# Nanobody variants against a cyanobacterial YqgF/RNase H-like protein

The target was a YqgF/RNase H-like domain-containing protein from Cyanobacteriota, and the sequence used may represent one domain of it.

Target sequence: MNYLGFDPGRDKCGVAVMTGDRQILYHATVPSQTVSQQLPALCEQYQVGQVVMGNQTTAKQWQKQLKSYLPPAMALTLVDEKNSTVEARQRYWQMYPPQGLGRLVPLGLRTPPRPVDDIVAILLIERYLDVDSGRC

The site combined a helical stretch of the target (S36, Q37, Q38, P40, A41 and E44), the loop residue Q47, and a second helical segment (K67 to Y69) leading into a loop (L70, P71, P72 and A73). The binder was a 120-residue nanobody, with three variable loops, CDR1 to CDR3, on a supporting framework.

Starting binder: EVQLVESGGGVVQPGGSLRLSCAASGFTSSPIYMYWYRQAAGIERELIASISSSGIPSYVDSVKGRFTISRDNSENTMYLQMNSLRAEDTGLYYCAAIDIDSIKPPKRYWGQGTLVTVSS

Folding the sequences together gives this model.
Amino acid sequence: MNYLGFDPGRDKCGVAVMTGDRQILYHATVPSQTVSQQLPALCEQYQVGQVVMGNQTTAKQWQKQLKSYLPPAMALTLVDEKNSTVEARQRYWQMYPPQGLGRLVPLGLRTPPRPVDDIVAILLIERYLDVDSGRC
Amino acid sequence: EVQLVESGGGVVQPGGSLRLSCAASGFTSSPIYMYWYRQAAGIERELIASISSSGIPSYVDSVKGRFTISRDNSENTMYLQMNSLRAEDTGLYYCAAIDIDSIKPPKRYWGQGTLVTVSS
């Protein structure tokens, strides 16, 4: 079963698709106005069985919106997003190691050169799988 | 040109049945995800059923067990079998589809709607 992670935002959203074995199949930042077309398309393309979203204050509004265009039986679960942006910034440098003099900057002082909303979406799936895992 | 054309709407008594059709044309070669929405007077349009390109159906609770969505990929047509119709099922029924074959952002298409009236 494949998982879709969703990090909602006012202007842009993070989206990721991952296997149950934690292989990343897709990740991108998308304009928020395109979510109503992009999420259903990704769910079809990757045969997604579970959507995972952060539990911020806007989560209820986004749940209602997603249910208006995702398959009615699509599972949608909220996960704790506490510190997810900090962790996503650190994860960025693991995925894209710095080169040259940038290697001298301590990890906590590095700022990614782009938004990391898509990496937040990856972390949300991983948090879901960590809670659900224990046997596989 | 992409087109979605609904048919099969009409007037039926409570407890009756209708079968709606949605013929899709102009889609290139990709599987499409197809939907039925309905809109009653004074209410916003609601999603009631969807079907994947491989034929996996999904329903909202209010129609589950009464409505059956299906598709025929050889004719690129989707169907909605509506049984045990109630007055609250009265409304305009829309077909919708998403084209996911494009390297462009996916686009959602709508039909014109077909009217279903459930009255005695």

Numbering is sequential along each chain. All structures and outcomes here were predicted by computation, and none was measured. Each variant was built from the best design so far, called the current lead, and compared with it.

## S50M+Y59F

In the binder's CDR2, S50 became a longer methionine and Y59 lost its hydroxyl. S50 had grazed target P71 and P72, while Y59 had only brushed P72. With S50M+Y59F, the binder likely ranked below the starting design, which remained the current lead.

The variant could not be placed reliably on the target. Methionine may have crowded the prolines, but the effects of the two replacements could not be separated.

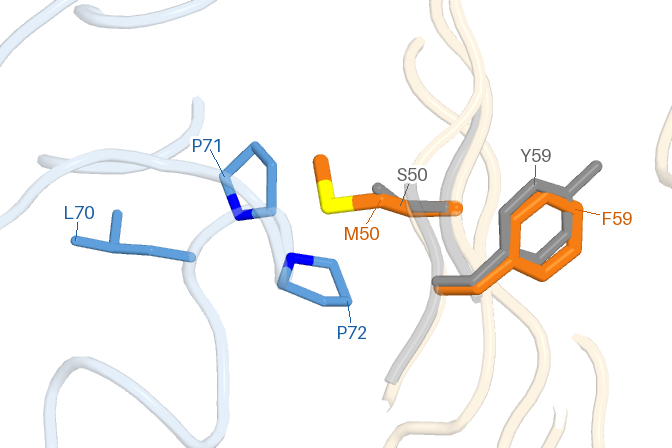
S50M+Y59F with target L70, P71 and P72, showing old side chains in gray, new ones in orange and target residues in blue. Throughout, dashed lines are the polar contacts of just the one model drawn; a bond that most other predictions lack is treated as absent in the text.

## S54R

Binder S54, a CDR2 residue without a consistent target contact, became a long, positively charged arginine. The predicted effect of S54R on binding was a probable improvement, and the variant became the current lead.

R54 lay against target E44 and made a backbone hydrogen bond with it. A positive side chain plausibly suited this acidic part of the helix, and arginine offered reach that serine lacked.

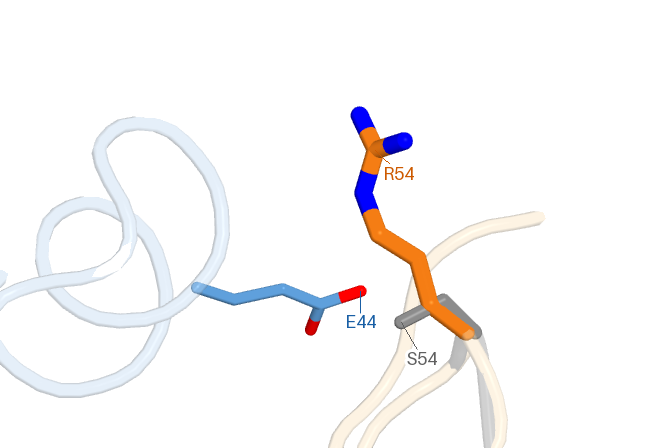
The S54R replacement with target E44.

## S58E+I100Q

Binder S58 in CDR2 became glutamate, and I100 in CDR3 became glutamine. S58 had rested on target P71 and P72 and hydrogen-bonded to the backbone of A73, while I100 had contacted A41. Modeling suggested that, upon S58E+I100Q, the binder lost much of its affinity, so the pair was dropped.

No dependable bound arrangement emerged. A larger, charged residue against the prolines could have been responsible, as could a polar amide against the alanine methyl group.

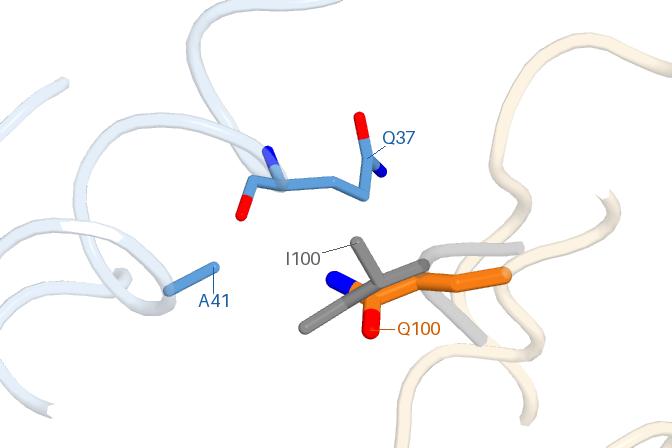
The I100Q replacement with target Q37 and A41.

## S58T

Threonine at binder position 58 kept a hydroxyl and added a methyl group, at the spot where serine met target P71, P72 and the A73 backbone. Due to S58T, the predicted interaction was severely undermined, and S58 stayed.

The new contacts could not be assigned with confidence. The result suggested that a hydroxyl was not enough: the branch may have crowded the loop or turned the hydroxyl away from its partner.

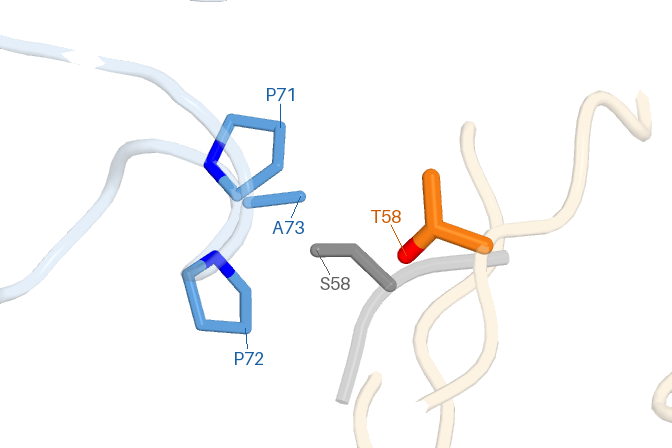
S58T with target P71, P72 and A73.

## Y35F+I98L

Binder Y35 in CDR1 became phenylalanine, and I98 in CDR3 became leucine. Y35 had leaned on target Y69 and hydrogen-bonded to its backbone, and I98 had touched Q37. With Y35F+I98L, the binder likely ranked above the current lead, and both replacements were carried forward alongside S54R.

F35 lost the hydrogen bond and only skimmed Y69, whereas L98 reached target P40 and A41 as well as Q37. Leucine branches farther from the backbone than isoleucine and may have fitted the helix better, although neither replacement was tested alone.

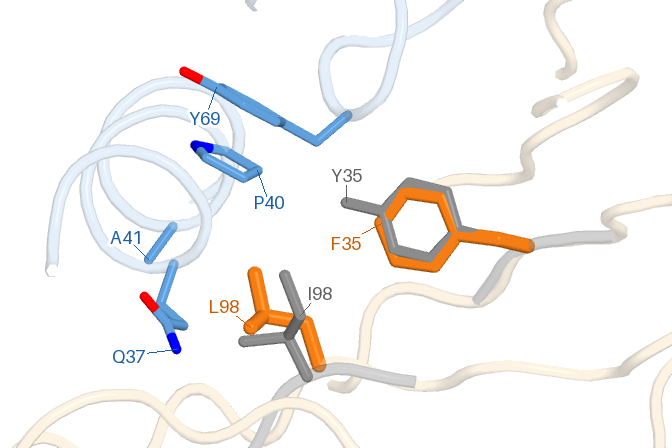
Y35F+I98L with target Q37, P40, A41 and Y69.

## L98H

Histidine replaced binder L98, which had covered target Q37, P40 and A41. For predicted binding, L98H was a probable impairment, and a large one. Leucine was kept.

The model settled on no trustworthy complex. Proline and alanine present small hydrocarbon surfaces, which a flat, polar imidazole ring presumably matched less well than an aliphatic side chain.

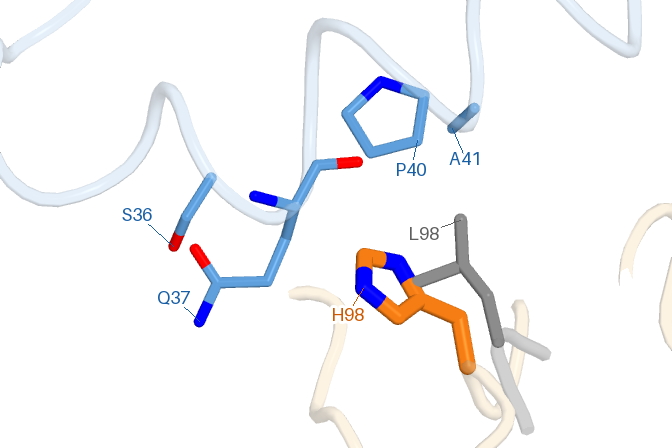
L98H with target S36, Q37, P40 and A41.

## S50M

Methionine was introduced by itself at binder S50, the CDR2 residue in glancing contact with target P71 and P72. Modeling suggested that, upon S50M, the binder lost a great deal of affinity, and the current lead was unchanged.

The bound geometry was uncertain, but S50M was evidently sufficient to harm the prediction in this background. A light contact need not mean spare room, and serine may have occupied a space too tight for methionine. The separate effect of Y59F remained unknown.

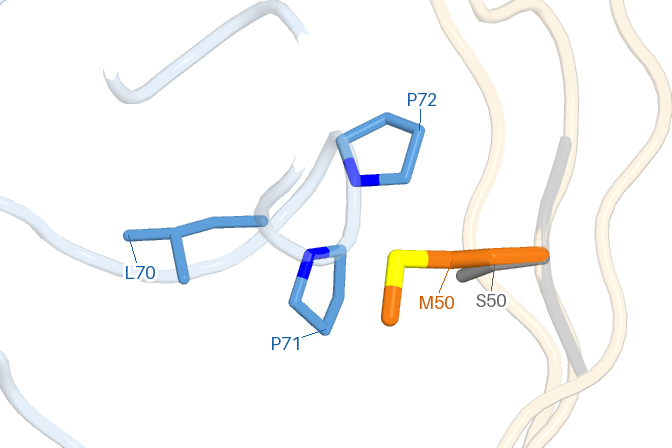
S50M with target L70, P71 and P72.

## Y33I+S58I

Isoleucine replaced both binder Y33 in CDR1 and S58 in CDR2. Y33 had rested against target P71, and S58 had retained its contacts with P71, P72 and the A73 backbone. Due to Y33I+S58I, the computed interaction was greatly weakened, and the pair was set aside.

No reliable interface was available to inspect. Isoleucine at 58 is branched like threonine and lacks a hydroxyl, which made it a reasonable suspect, but this variant alone could not apportion the loss.

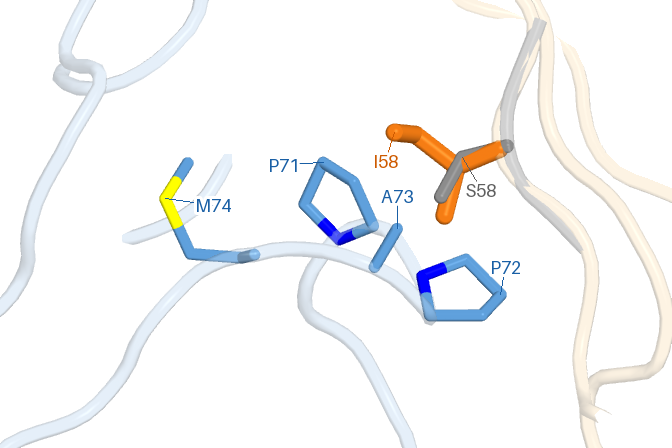
The S58I replacement with target P71, P72, A73 and M74.

## S58F

Binder S58, seated against the target's proline pair and bonded to the A73 backbone, became phenylalanine. With S58F, the binder likely ranked far below the current lead, so serine was retained.

The variant had no well-defined placement. Aromatic rings often stack favorably on proline, but here any such benefit was probably outweighed by the added bulk and the missing hydroxyl.

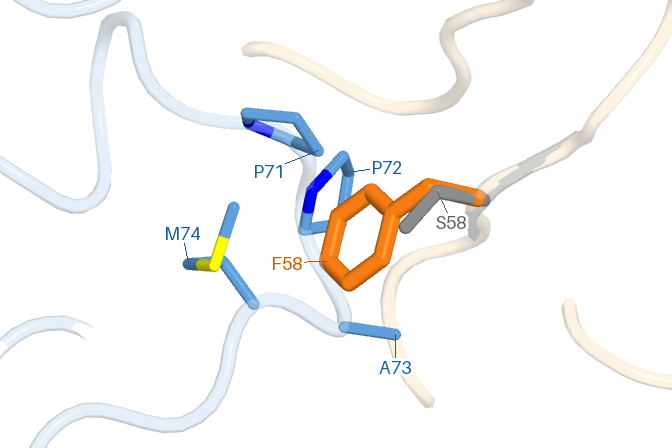
S58F with target residues P71 through M74.

## R54T+L98V

Binder R54 became threonine and L98 became valine, shortening both side chains. In the current lead, R54 formed a salt bridge with target E44 and lay against Q47, while L98 contacted Q37, P40 and A41. The forecast for R54T+L98V on the target was a probable large impairment, and neither replacement was kept.

The complex could not be modeled convincingly. Threonine cannot form the salt bridge, and valine may have fallen short of the helix, so either change could have contributed.

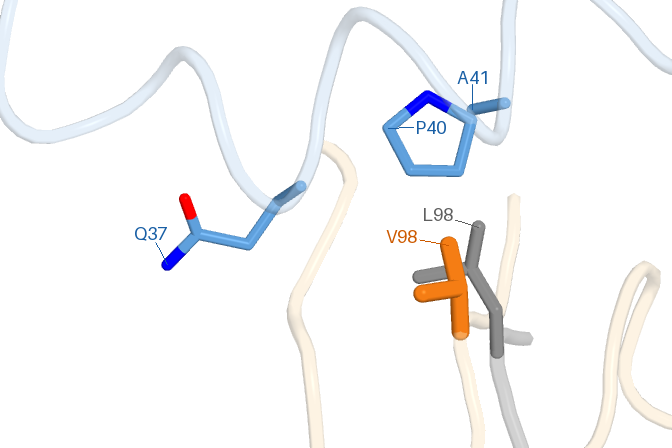
The L98V replacement with target Q37, P40 and A41.

## L98F+P106T

Within the binder's CDR3, L98 became phenylalanine and P106 became threonine. Both original residues had touched target Q37 and A41, with L98 also meeting P40. Modeling suggested that, upon L98F+P106T, affinity fell sharply, and the current lead stood.

New contacts were left unresolved. The ring may have been too large for the space leucine filled, or removing proline may have loosened CDR3. The pairing did not distinguish these explanations.

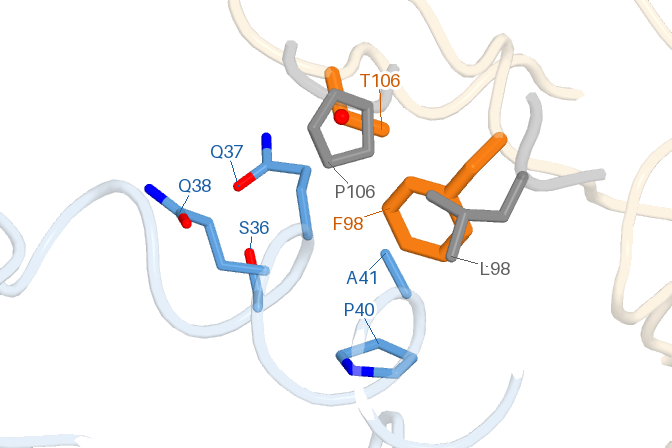
L98F+P106T with target S36, Q37, Q38, P40 and A41.

## Y33I

Binder Y33, the CDR1 aromatic resting on target P71, became isoleucine with no accompanying replacement. Due to Y33I, the predicted interaction was strongly reinforced. The variant became the current lead, adding Y33I to S54R, Y35F and I98L.

I33 contacted target P40 and E44 in place of P71, shifting this position from the loop to the helix. A compact hydrophobic residue may have nested better against the proline ring and the glutamate's methylene groups. Because Y33I+S58I had been built on the same parent, the comparison pointed to S58I as the source of that earlier loss.

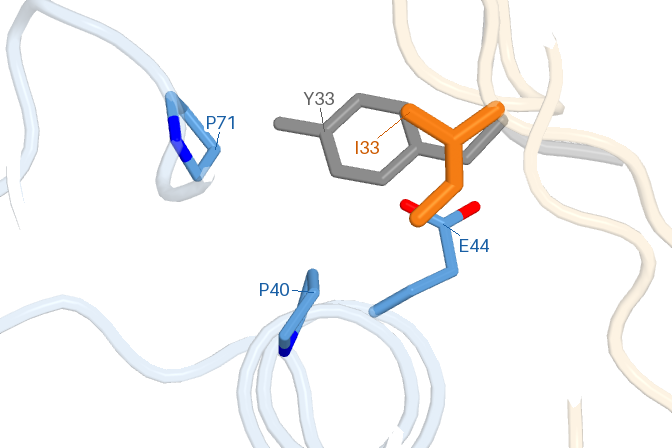
Y33I with target P40, E44 and P71.

## S58W

Tryptophan, the largest side chain, replaced binder S58, which still met target P71 and P72 and hydrogen-bonded to the A73 backbone. With S58W, the binder likely ranked far below the current lead, and the replacement was discarded.

No credible binding mode was found. Every alternative tried here, alone or paired, was larger than serine and came with a steep predicted loss. This was consistent with a tight space in which a small hydrogen-bonding residue could reach the target backbone.

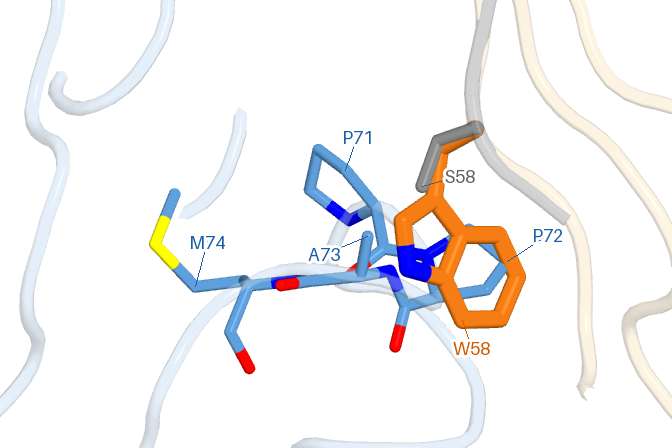
S58W with target P71, P72, A73 and M74.

## S52H+P106Q

Binder S52 in CDR2 became histidine, and P106 in CDR3 became glutamine. S52 had made marginal contact with target E44, while P106 had sat against Q37, Q38 and A41. In the prediction, S52H+P106Q amounted to a probable severe impairment, leaving the current lead in place.

The binder's position on the target was uncertain. Both variants lacking P106 fared poorly, which fitted a role for its rigid ring, but each carried a second replacement. Crowding by H52 was also possible here.

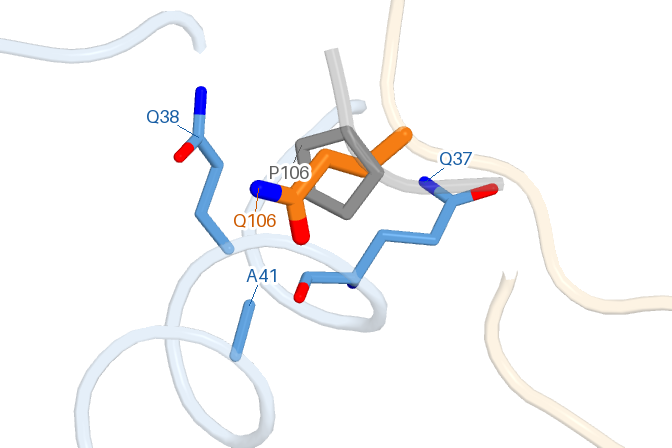
The P106Q replacement with target Q37, Q38 and A41.

## R108K

Lysine replaced binder R108 in CDR3, preserving the positive charge. Arginine had hydrogen-bonded to the backbone of target S36 and lain along Q37. Modeling suggested that, upon R108K, the binder lost much of its affinity, so arginine stayed.

Lysine's contacts could not be established. Charge alone appeared insufficient, and the longer reach and planar hydrogen-bonding group of arginine may have been needed to engage the backbone.

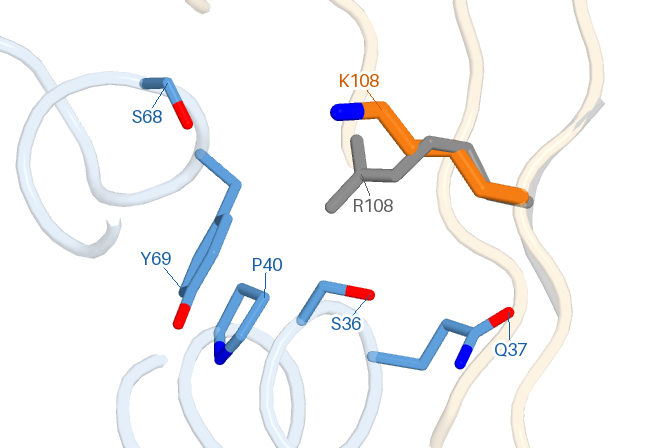
R108K with target S36, Q37, P40, S68 and Y69.

## Y33I+Y35F+S54R+I98L

The best design overall carried Y33I+Y35F+S54R+I98L. It was predicted to bind far better than the starting design, and its interface was modeled with confidence.

Final binder: EVQLVESGGGVVQPGGSLRLSCAASGFTSSPIIMFWYRQAAGIERELIASISSRGIPSYVDSVKGRFTISRDNSENTMYLQMNSLRAEDTGLYYCAALDIDSIKPPKRYWGQGTLVTVSS

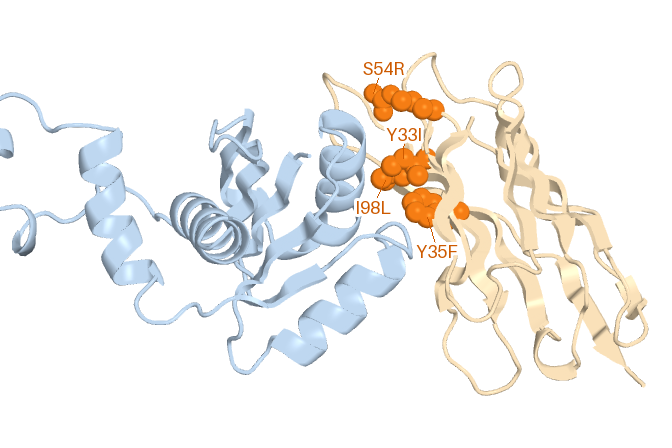
The whole final complex, with the target in pale blue, the binder in pale orange and side chains that differ from the start as orange spheres.

## What this target wants from a binder

Along the target helix from Q37 to E44, the predictions favored aliphatic binder residues of suitable shape: I33 against P40 and E44, L98 against Q37, P40 and A41, and I100 against A41 and E44. Binder P106 added contact with Q37, Q38 and A41. Single replacements supported isoleucine over tyrosine at 33 and leucine over histidine at 98, whereas the evidence for I100, P106 and F35 came only from pairs.

Around that patch, the predictions favored specific polar partners. Target E44 accepted hydrogen bonds from binder S53 and formed a salt bridge with R54, while the backbone of target S36 was engaged by binder R108.

At the target's P71 to A73 loop, the preferred binder residue was a small serine at 58. The binder framework also contributed, though it was never varied: Y37 bonded to the backbone of target S68, L47 met S68, Y69 and P72, and V60 touched P72.

The predictions argued against added bulk at binder positions 50 and 58 and against a polar ring at 98. They also disfavored the seemingly conservative S58T and R108K, suggesting that side-chain geometry mattered at these positions even when the hydroxyl or charge was preserved.